Engineer: The target is a DUF309 domain-containing protein from Cyanophyceae: MPPEFWQGVEQFNTGQFYACHDTLEALWIEALEPEKTLYQGILQVAVALYHLGNSNLRGATILLGEGCNRLRRYPSVFAGIDIDEFLDQSIALLKVLQYSQPESIVNLKLGEDAAFPIPRIVLVD

The starting design is a 67-residue minibinder: HRASVERFRRYLERGPGPDDRGLDAIATFFRLLLPDPDEADRLSRELQAAVRAGDRAAQDRVLERAA

Predicted complex (target, then binder):
Amino acid sequence: MPPEFWQGVEQFNTGQFYACHDTLEALWIEALEPEKTLYQGILQVAVALYHLGNSNLRGATILLGEGCNRLRRYPSVFAGIDIDEFLDQSIALLKVLQYSQPESIVNLKLGEDAAFPIPRIVLVD
Amino acid sequence: HRASVERFRRYLERGPGPDDRGLDAIATFFRLLLPDPDEADRLSRELQAAVRAGDRAAQDRVLERAA
């Protein structure tokens, strides 16, 4: 994986979701498969979390669902990443967004409650 | 915004044209760029039509509206 990919992973895992998007979008545009769909899936989760932090629940839910759909195409471990764990965390958040009333989510803060943990990109090795 | 739009413009100039991967990239780009998913879908459909038609001027107009 290129150095910029690992920079994007670090940005994601430190809550810099817009920076993660900017970094991985540059890779995604030029990428070929199998990396292109991986970049897209991570990008979509990052932007979903960015929108969720800005109270854009509908935009966040759409992108999170699309990101999860991209990530499920990969084996449980790919490119040094535990895809299954990242996907499980992202699906858990997606279910929260889909089953919660908008007024119930308006006062939520990501990462401050066990019910709403921020997905993390989990590395293997 | 402007850097992302210019990056995507270059992709469209080199890209695979109006196949399913090209159309998916267009939809993805606008959903990543714009907070309003309805506006993203409208601009995505306009750009997809311009790509299918081979209409470069129309493609540029949609991208400038998004910037």

How does it sit on the target?

Analyst: The structures are computed, and each swap's effect is inferred from a predicted interface rather than measured.

In the binder's helix 1, Ser4 hydrogen-bonds to target Glu25. Arg7 forms salt bridges with target Asp22 and Glu25 and rests against Ala26 and Ile29. Phe8 and Tyr11 also cover that isoleucine, and Arg14 pairs with target Glu30.

In helix 2, Asp24 hydrogen-bonds to target Gln40 and pairs with Arg70. The binder's Ala25 and Thr28 lie against target Trp28, with Thr28 also hydrogen-bonding to Gln40. Arg31 meets target Ile62 and Glu66, while Leu32 nestles among target Leu43, Gln44 and Val47.

Further along, the backbone of loop residue Pro35 hydrogen-bonds to target Asn56. In helix 3, Pro37 leans on target Arg58 and Ile62, and Asp38 forms a salt bridge with that arginine.

Engineer: The first trial changes the binder's arginine 7 to histidine and alanine 25 to methionine. What happens?

Analyst: Together they are predicted to boost binding. His7 gives up the salt bridges to target Asp22 and Glu25, stays against Ala26 and Ile29, and gains a hydrogen bond to Glu30. Met25 keeps the contact with target Trp28 and extends to Ile29 and Lys36. Elsewhere, binder Phe29 and Leu32 now meet target Trp28, while binder Thr28 loses its hydrogen bond to Gln40.

Fuller coverage of this nonpolar patch may outweigh the lost polar contacts, but neither swap can be credited alone. Both carry forward into the reference, the best design so far, on which each new trial builds.

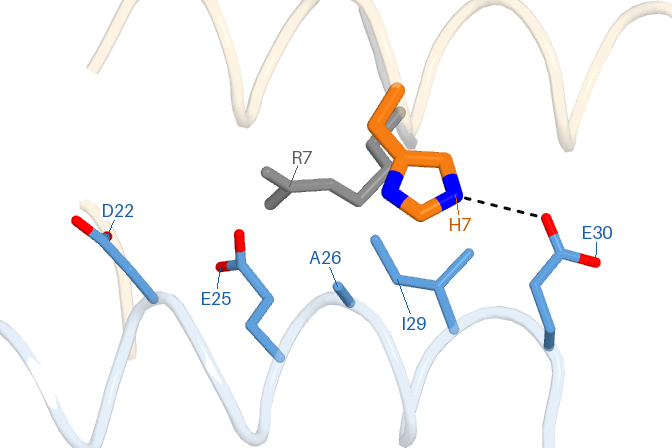
Arginine 7 to histidine, with the old side chain gray, the new one orange, and target Asp22, Glu25, Ala26, Ile29 and Glu30 blue. The close-ups each come from a single predicted structure, whose polar contacts are dashed; the text counts only contacts that most of the models share.

Engineer: What about arginine 31 to threonine, in helix 2?

Analyst: The modelled interaction gets much weaker. Arg31 forms a salt bridge with target Glu66, whereas the variant has no reliable placement on the target. A short, neutral threonine probably lacks both the reach and the charge to engage that glutamate.

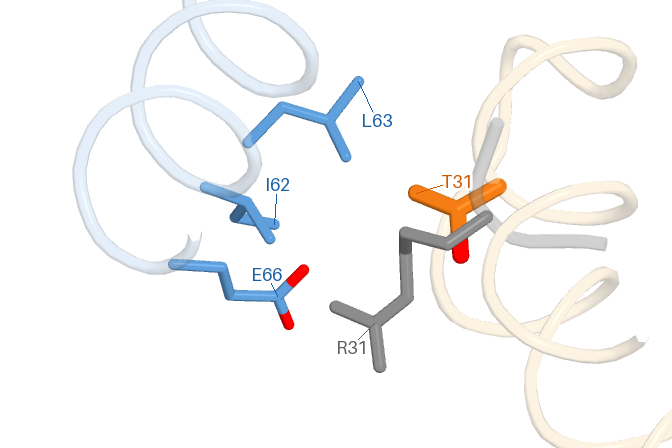
Arginine 31 to threonine, overlaid on the reference pose near target Ile62, Leu63 and Glu66.

Engineer: And next door, leucine 32 to arginine?

Analyst: That is predicted to diminish binding sharply. Leu32 sits against target Trp28, Leu43, Gln44 and Val47, and with arginine the docking becomes uncertain. Putting a charge into these largely nonpolar surroundings is likely to be costly, so leucine stays.

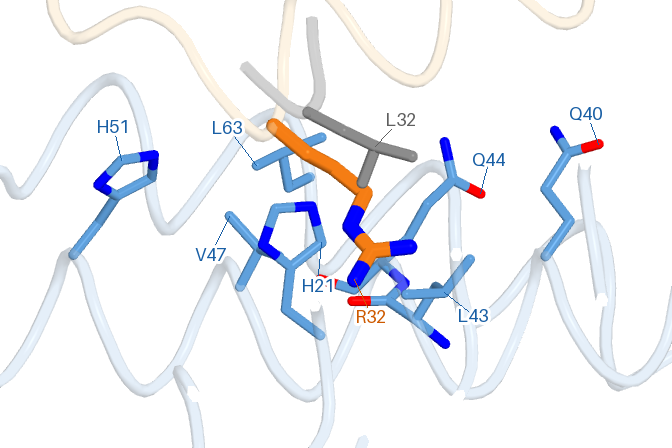
Leucine 32 to arginine, superimposed on the reference pose among target residues including Leu43, Gln44 and Val47.

Engineer: How does serine 4 to histidine fare in helix 1?

Analyst: Predicted binding falls steeply. Serine's small hydroxyl hydrogen-bonds to target Glu25, but the histidine variant yields no dependable complex. Histidine can form hydrogen bonds too, so the trouble may be the size or geometry of its ring.

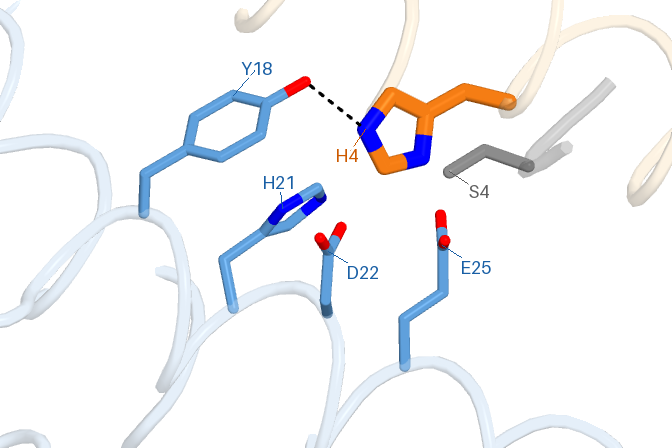
Serine 4 to histidine, beside target Tyr18, His21, Asp22 and Glu25.

Engineer: At the binder's amino terminus, what does histidine 1 to aspartate do?

Analyst: The modelled interaction is essentially unchanged. His1 only grazes target Tyr18, and Asp1 lies near the similarly charged target Asp22. A terminal loop residue may be mobile and exposed enough to tolerate that repulsion. The reference keeps histidine.

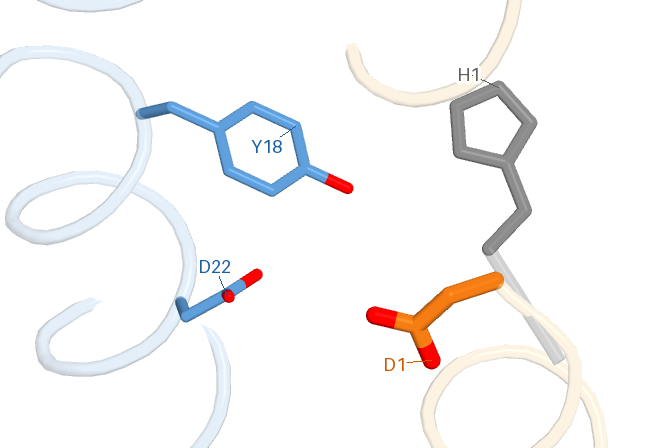
Histidine 1 to aspartate, with target Tyr18 and Asp22.

Engineer: Back in helix 2, what comes of phenylalanine 29 to tyrosine?

Analyst: A large drop in predicted binding. Phe29 lies against target Trp28, and the tyrosine variant cannot be placed with confidence. Tyrosine adds only a hydroxyl, which suggests there is little room, or no suitable polar partner, at the ring's tip.

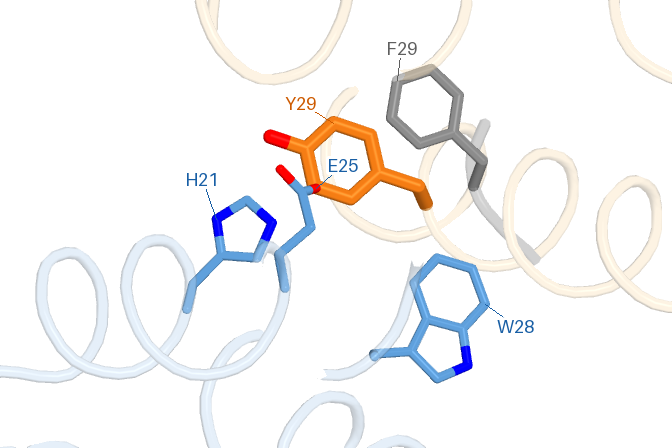
Phenylalanine 29 to tyrosine, laid over the reference pose beside target His21, Glu25 and Trp28.

Engineer: What about proline 37 to glutamine, early in helix 3?

Analyst: It is predicted to diminish binding greatly. Pro37 rests on target Arg58 and Ile62, while glutamine leaves the binding arrangement unresolved. Proline's ring may supply both a compact contact surface and a rigid start to the helix, which flexible glutamine would not.

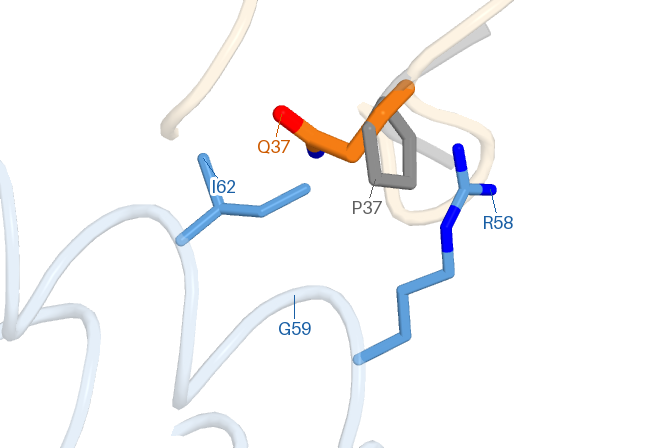
Proline 37 to glutamine, overlaid on the reference pose with target Arg58, Gly59 and Ile62.

Engineer: Suppose the swap is threonine 28 to tyrosine, in helix 2?

Analyst: The interaction gets far weaker in the model. Thr28 fits against target Trp28 and Gln40, and no trustworthy fit emerges with tyrosine. A large ring probably crowds a space suited to a small side chain.

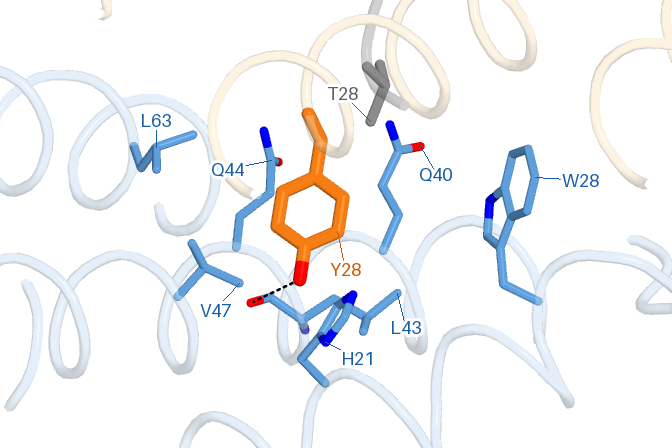
Threonine 28 to tyrosine, among target residues including Trp28, Gln40, Leu43 and Gln44.

Engineer: The next trial combines tyrosine 11 to valine in helix 1 with aspartate 38 to isoleucine in helix 3. What is the result?

Analyst: The pair is predicted to diminish binding severely. In the reference, Tyr11 covers target Ile29 and Asp38 pairs with target Arg58; the variant has no clear position. Valine has less reach than tyrosine and isoleucine cannot form a salt bridge, but this trial cannot divide the blame. Neither is kept.

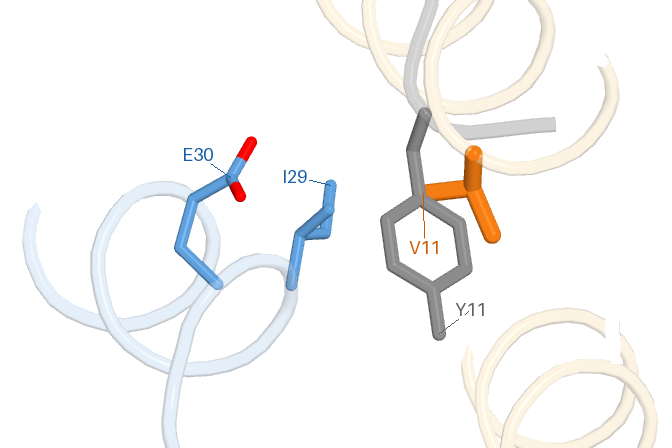
Tyrosine 11 to valine, superimposed on the reference pose near target Ile29 and Glu30.

Engineer: And aspartate 38 to glycine, on its own?

Analyst: Modelled binding becomes much weaker. Glycine removes the carboxylate that pairs with target Arg58, and the complex is no longer confidently predicted. Losing that charge pair is a plausible cause, and glycine may also loosen helix 3.

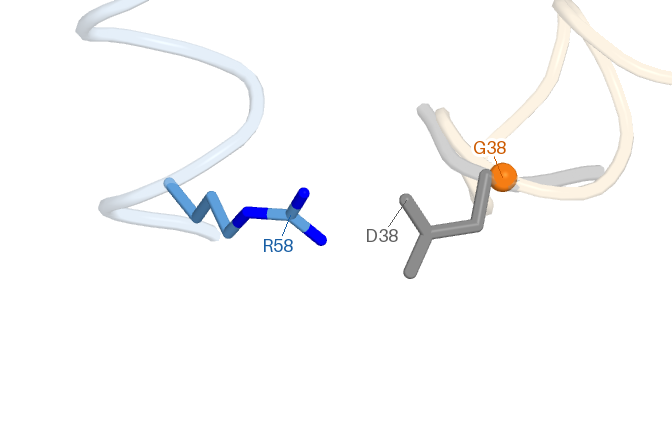
Aspartate 38 to glycine, laid over the reference pose beside target Arg58.

Engineer: What does aspartate 38 to glutamate give?

Analyst: This too is predicted to diminish binding sharply. Glutamate keeps the negative charge, yet there is no reliable structure in which it takes over the bridge to target Arg58. Charge alone seems insufficient: aspartate's shorter reach or its backbone preferences may matter as well.

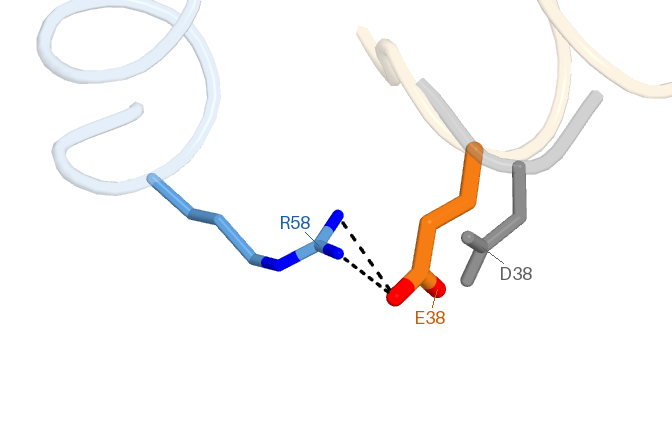
Aspartate 38 to glutamate, with target Arg58.

Engineer: Further along helix 3, how about arginine 42 to glutamate?

Analyst: The computed interaction weakens greatly. Arg42 makes no consistent contact with the target, yet reversing its charge leaves the docking in doubt. The contacts do not explain this, though charge interactions within the binder could be disturbed. Arg42 stays.

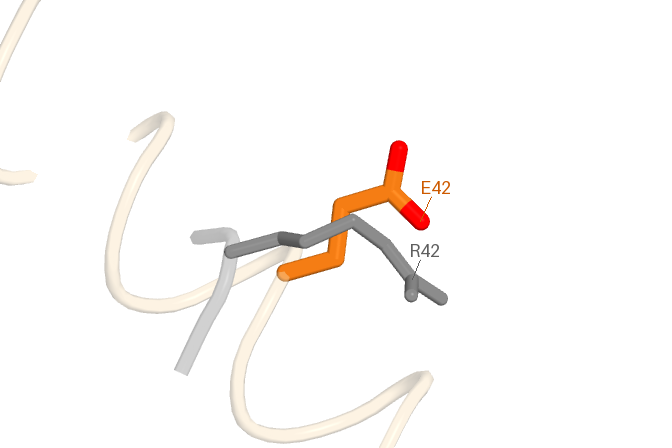
Arginine 42 to glutamate, with no target residue close enough to draw.

Engineer: What happens with leucine 23 to methionine, in helix 2?

Analyst: The modelled interaction gets stronger. Neither side chain steadily touches the target, but binder Phe29 gains a contact with target Glu25. Methionine is nonpolar like leucine but unbranched and more flexible, so it may subtly adjust how helix 2 sits. Met23 joins the reference.

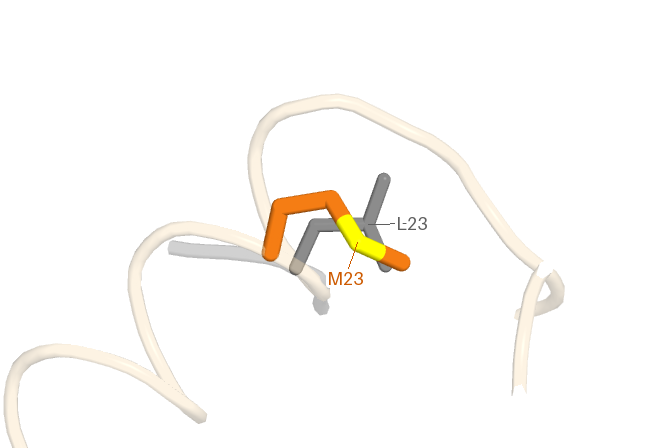
Leucine 23 to methionine, with no target residue near enough to show.

Engineer: In the same helix, what about leucine 32 to proline?

Analyst: Expected binding drops a long way. Leu32 currently nestles against target Leu43, Gln44 and Val47, and proline gives no credible docking. It offers less nonpolar reach and tends to break helices. Together with the arginine result, this suggests a need for a hydrophobic residue on an intact helix.

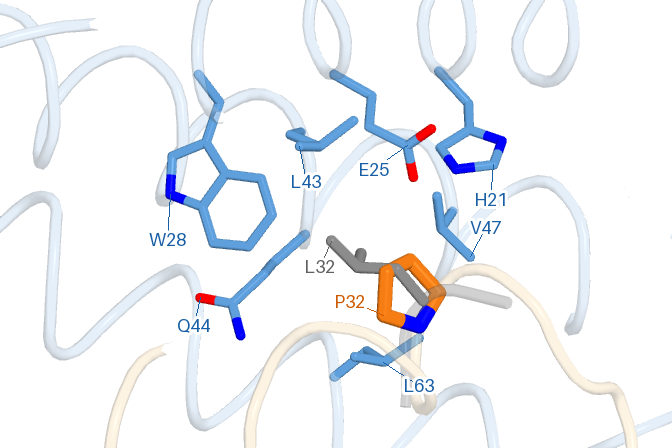
Leucine 32 to proline, overlaid on the reference pose among target residues including Trp28, Leu43, Gln44 and Val47.

Engineer: How does aspartate 38 to glutamine compare with the reference?

Analyst: It is predicted to bind far more weakly. The reference has its salt bridge to target Arg58, while the variant's placement is uncertain. Glutamine is both longer and neutral, so it probably reproduces neither aspartate's geometry nor its attraction to arginine.

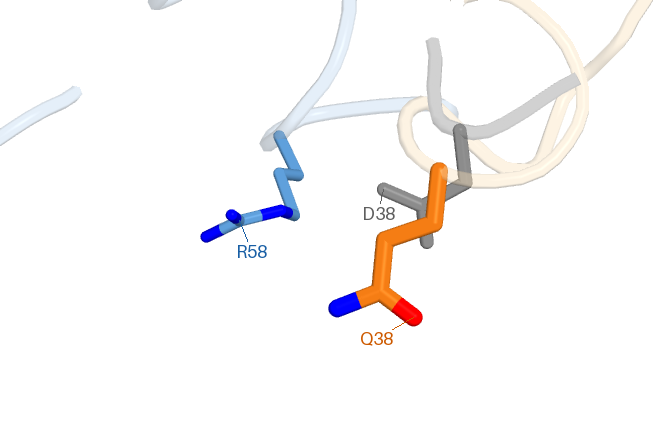
Aspartate 38 to glutamine, beside target Arg58.

Engineer: And phenylalanine 29 to alanine?

Analyst: That swap is predicted to diminish binding heavily. Phe29 now lies against target Glu25 and Trp28, and without the ring no convincing complex appears. Alanine probably leaves a gap. Since tyrosine also fares badly, the site seems to favor a large ring without a polar tip.

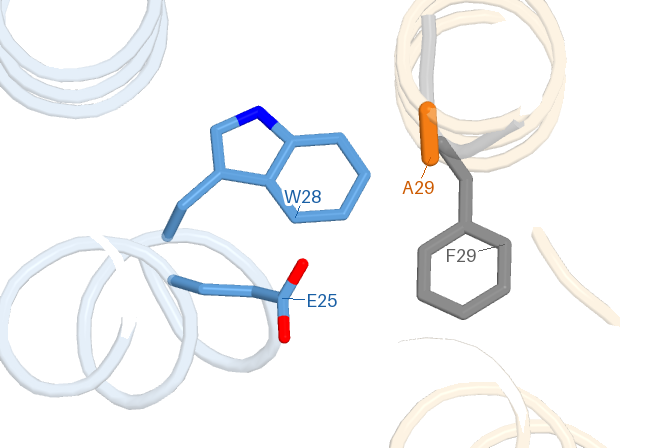
Phenylalanine 29 to alanine, with target Glu25 and Trp28.

Engineer: What does glycine 22 to valine do in helix 2?

Analyst: The modelled interaction gets much stronger. Neither residue has a lasting contact with the target, so contacts do not account for the gain. Valine restricts the backbone more than glycine and adds nonpolar bulk, which might steady the binder's own fold. Val22 is carried into the reference.

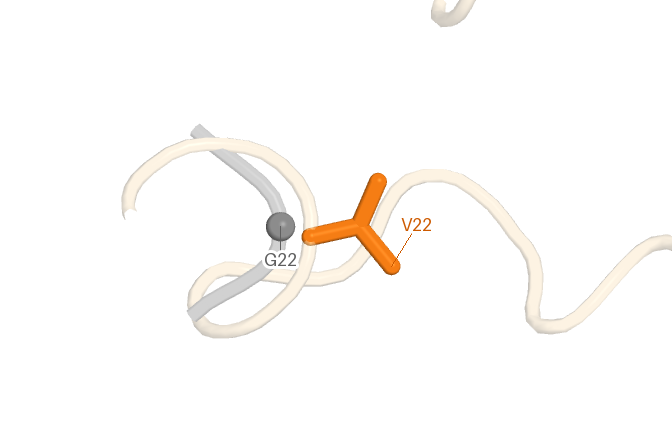
Glycine 22 to valine, with no target residue within drawing range.

Engineer: What about aspartate 38 to tryptophan?

Analyst: Binding is predicted to diminish greatly. Aspartate forms a salt bridge with target Arg58, whereas tryptophan merely brushes it. An aromatic ring can stack against arginine, but this glancing contact appears a poor substitute. Asp38 stays.

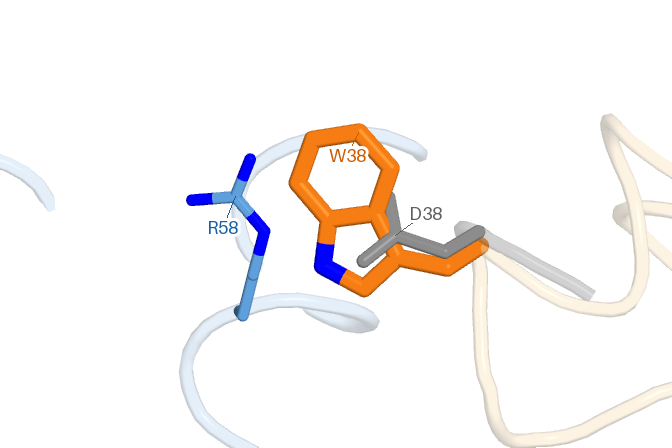
Aspartate 38 to tryptophan, next to target Arg58.

Engineer: Which design comes out best overall?

Analyst: The one combining arginine 7 to histidine, glycine 22 to valine, leucine 23 to methionine and alanine 25 to methionine. Its interface is confidently predicted, and its modelled interaction is much stronger than the starting design's.

Its sequence is: HRASVEHFRRYLERGPGPDDRVMDMIATFFRLLLPDPDEADRLSRELQAAVRAGDRAAQDRVLERAA

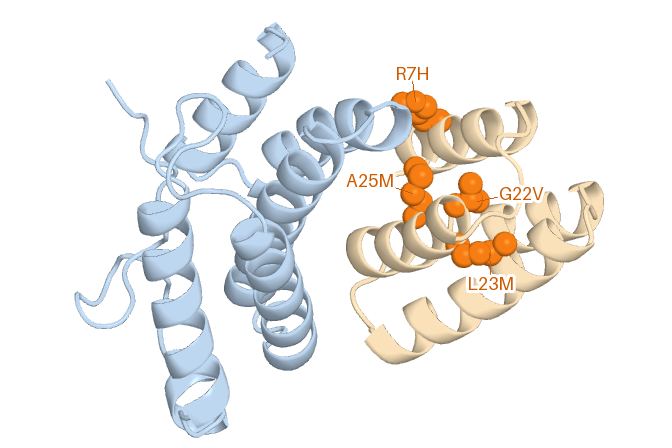
The whole final complex, with the target pale blue, the binder pale orange, and side chains that differ from the start as orange spheres.

Engineer: So what does this target want from a binder?

Analyst: The predictions favor a closely fitted, largely nonpolar face on helix 2: compact Thr28 against target Trp28 and Gln40, the plain ring of Phe29 against target Glu25 and Trp28, and hydrophobic Leu32 among target Leu43, Gln44 and Val47. Around it, they favor a small hydroxyl at Ser4 for target Glu25, long, positive Arg31 for target Glu66, and rigid Pro37 with short, negative Asp38 for target Arg58.

His7 and Met25 are favored as a pair around target Ile29. Val22 and Met23 raise predicted binding without steady target contacts, so positions off the interface deserve attention too.

The predictions argue against extra bulk at binder positions 4 and 28, trimming or hydroxylating Phe29, a short neutral residue at 31, arginine or proline at 32, glutamine at 37, and charge reversal at 42. They also disfavor every replacement tried for Asp38, even glutamate.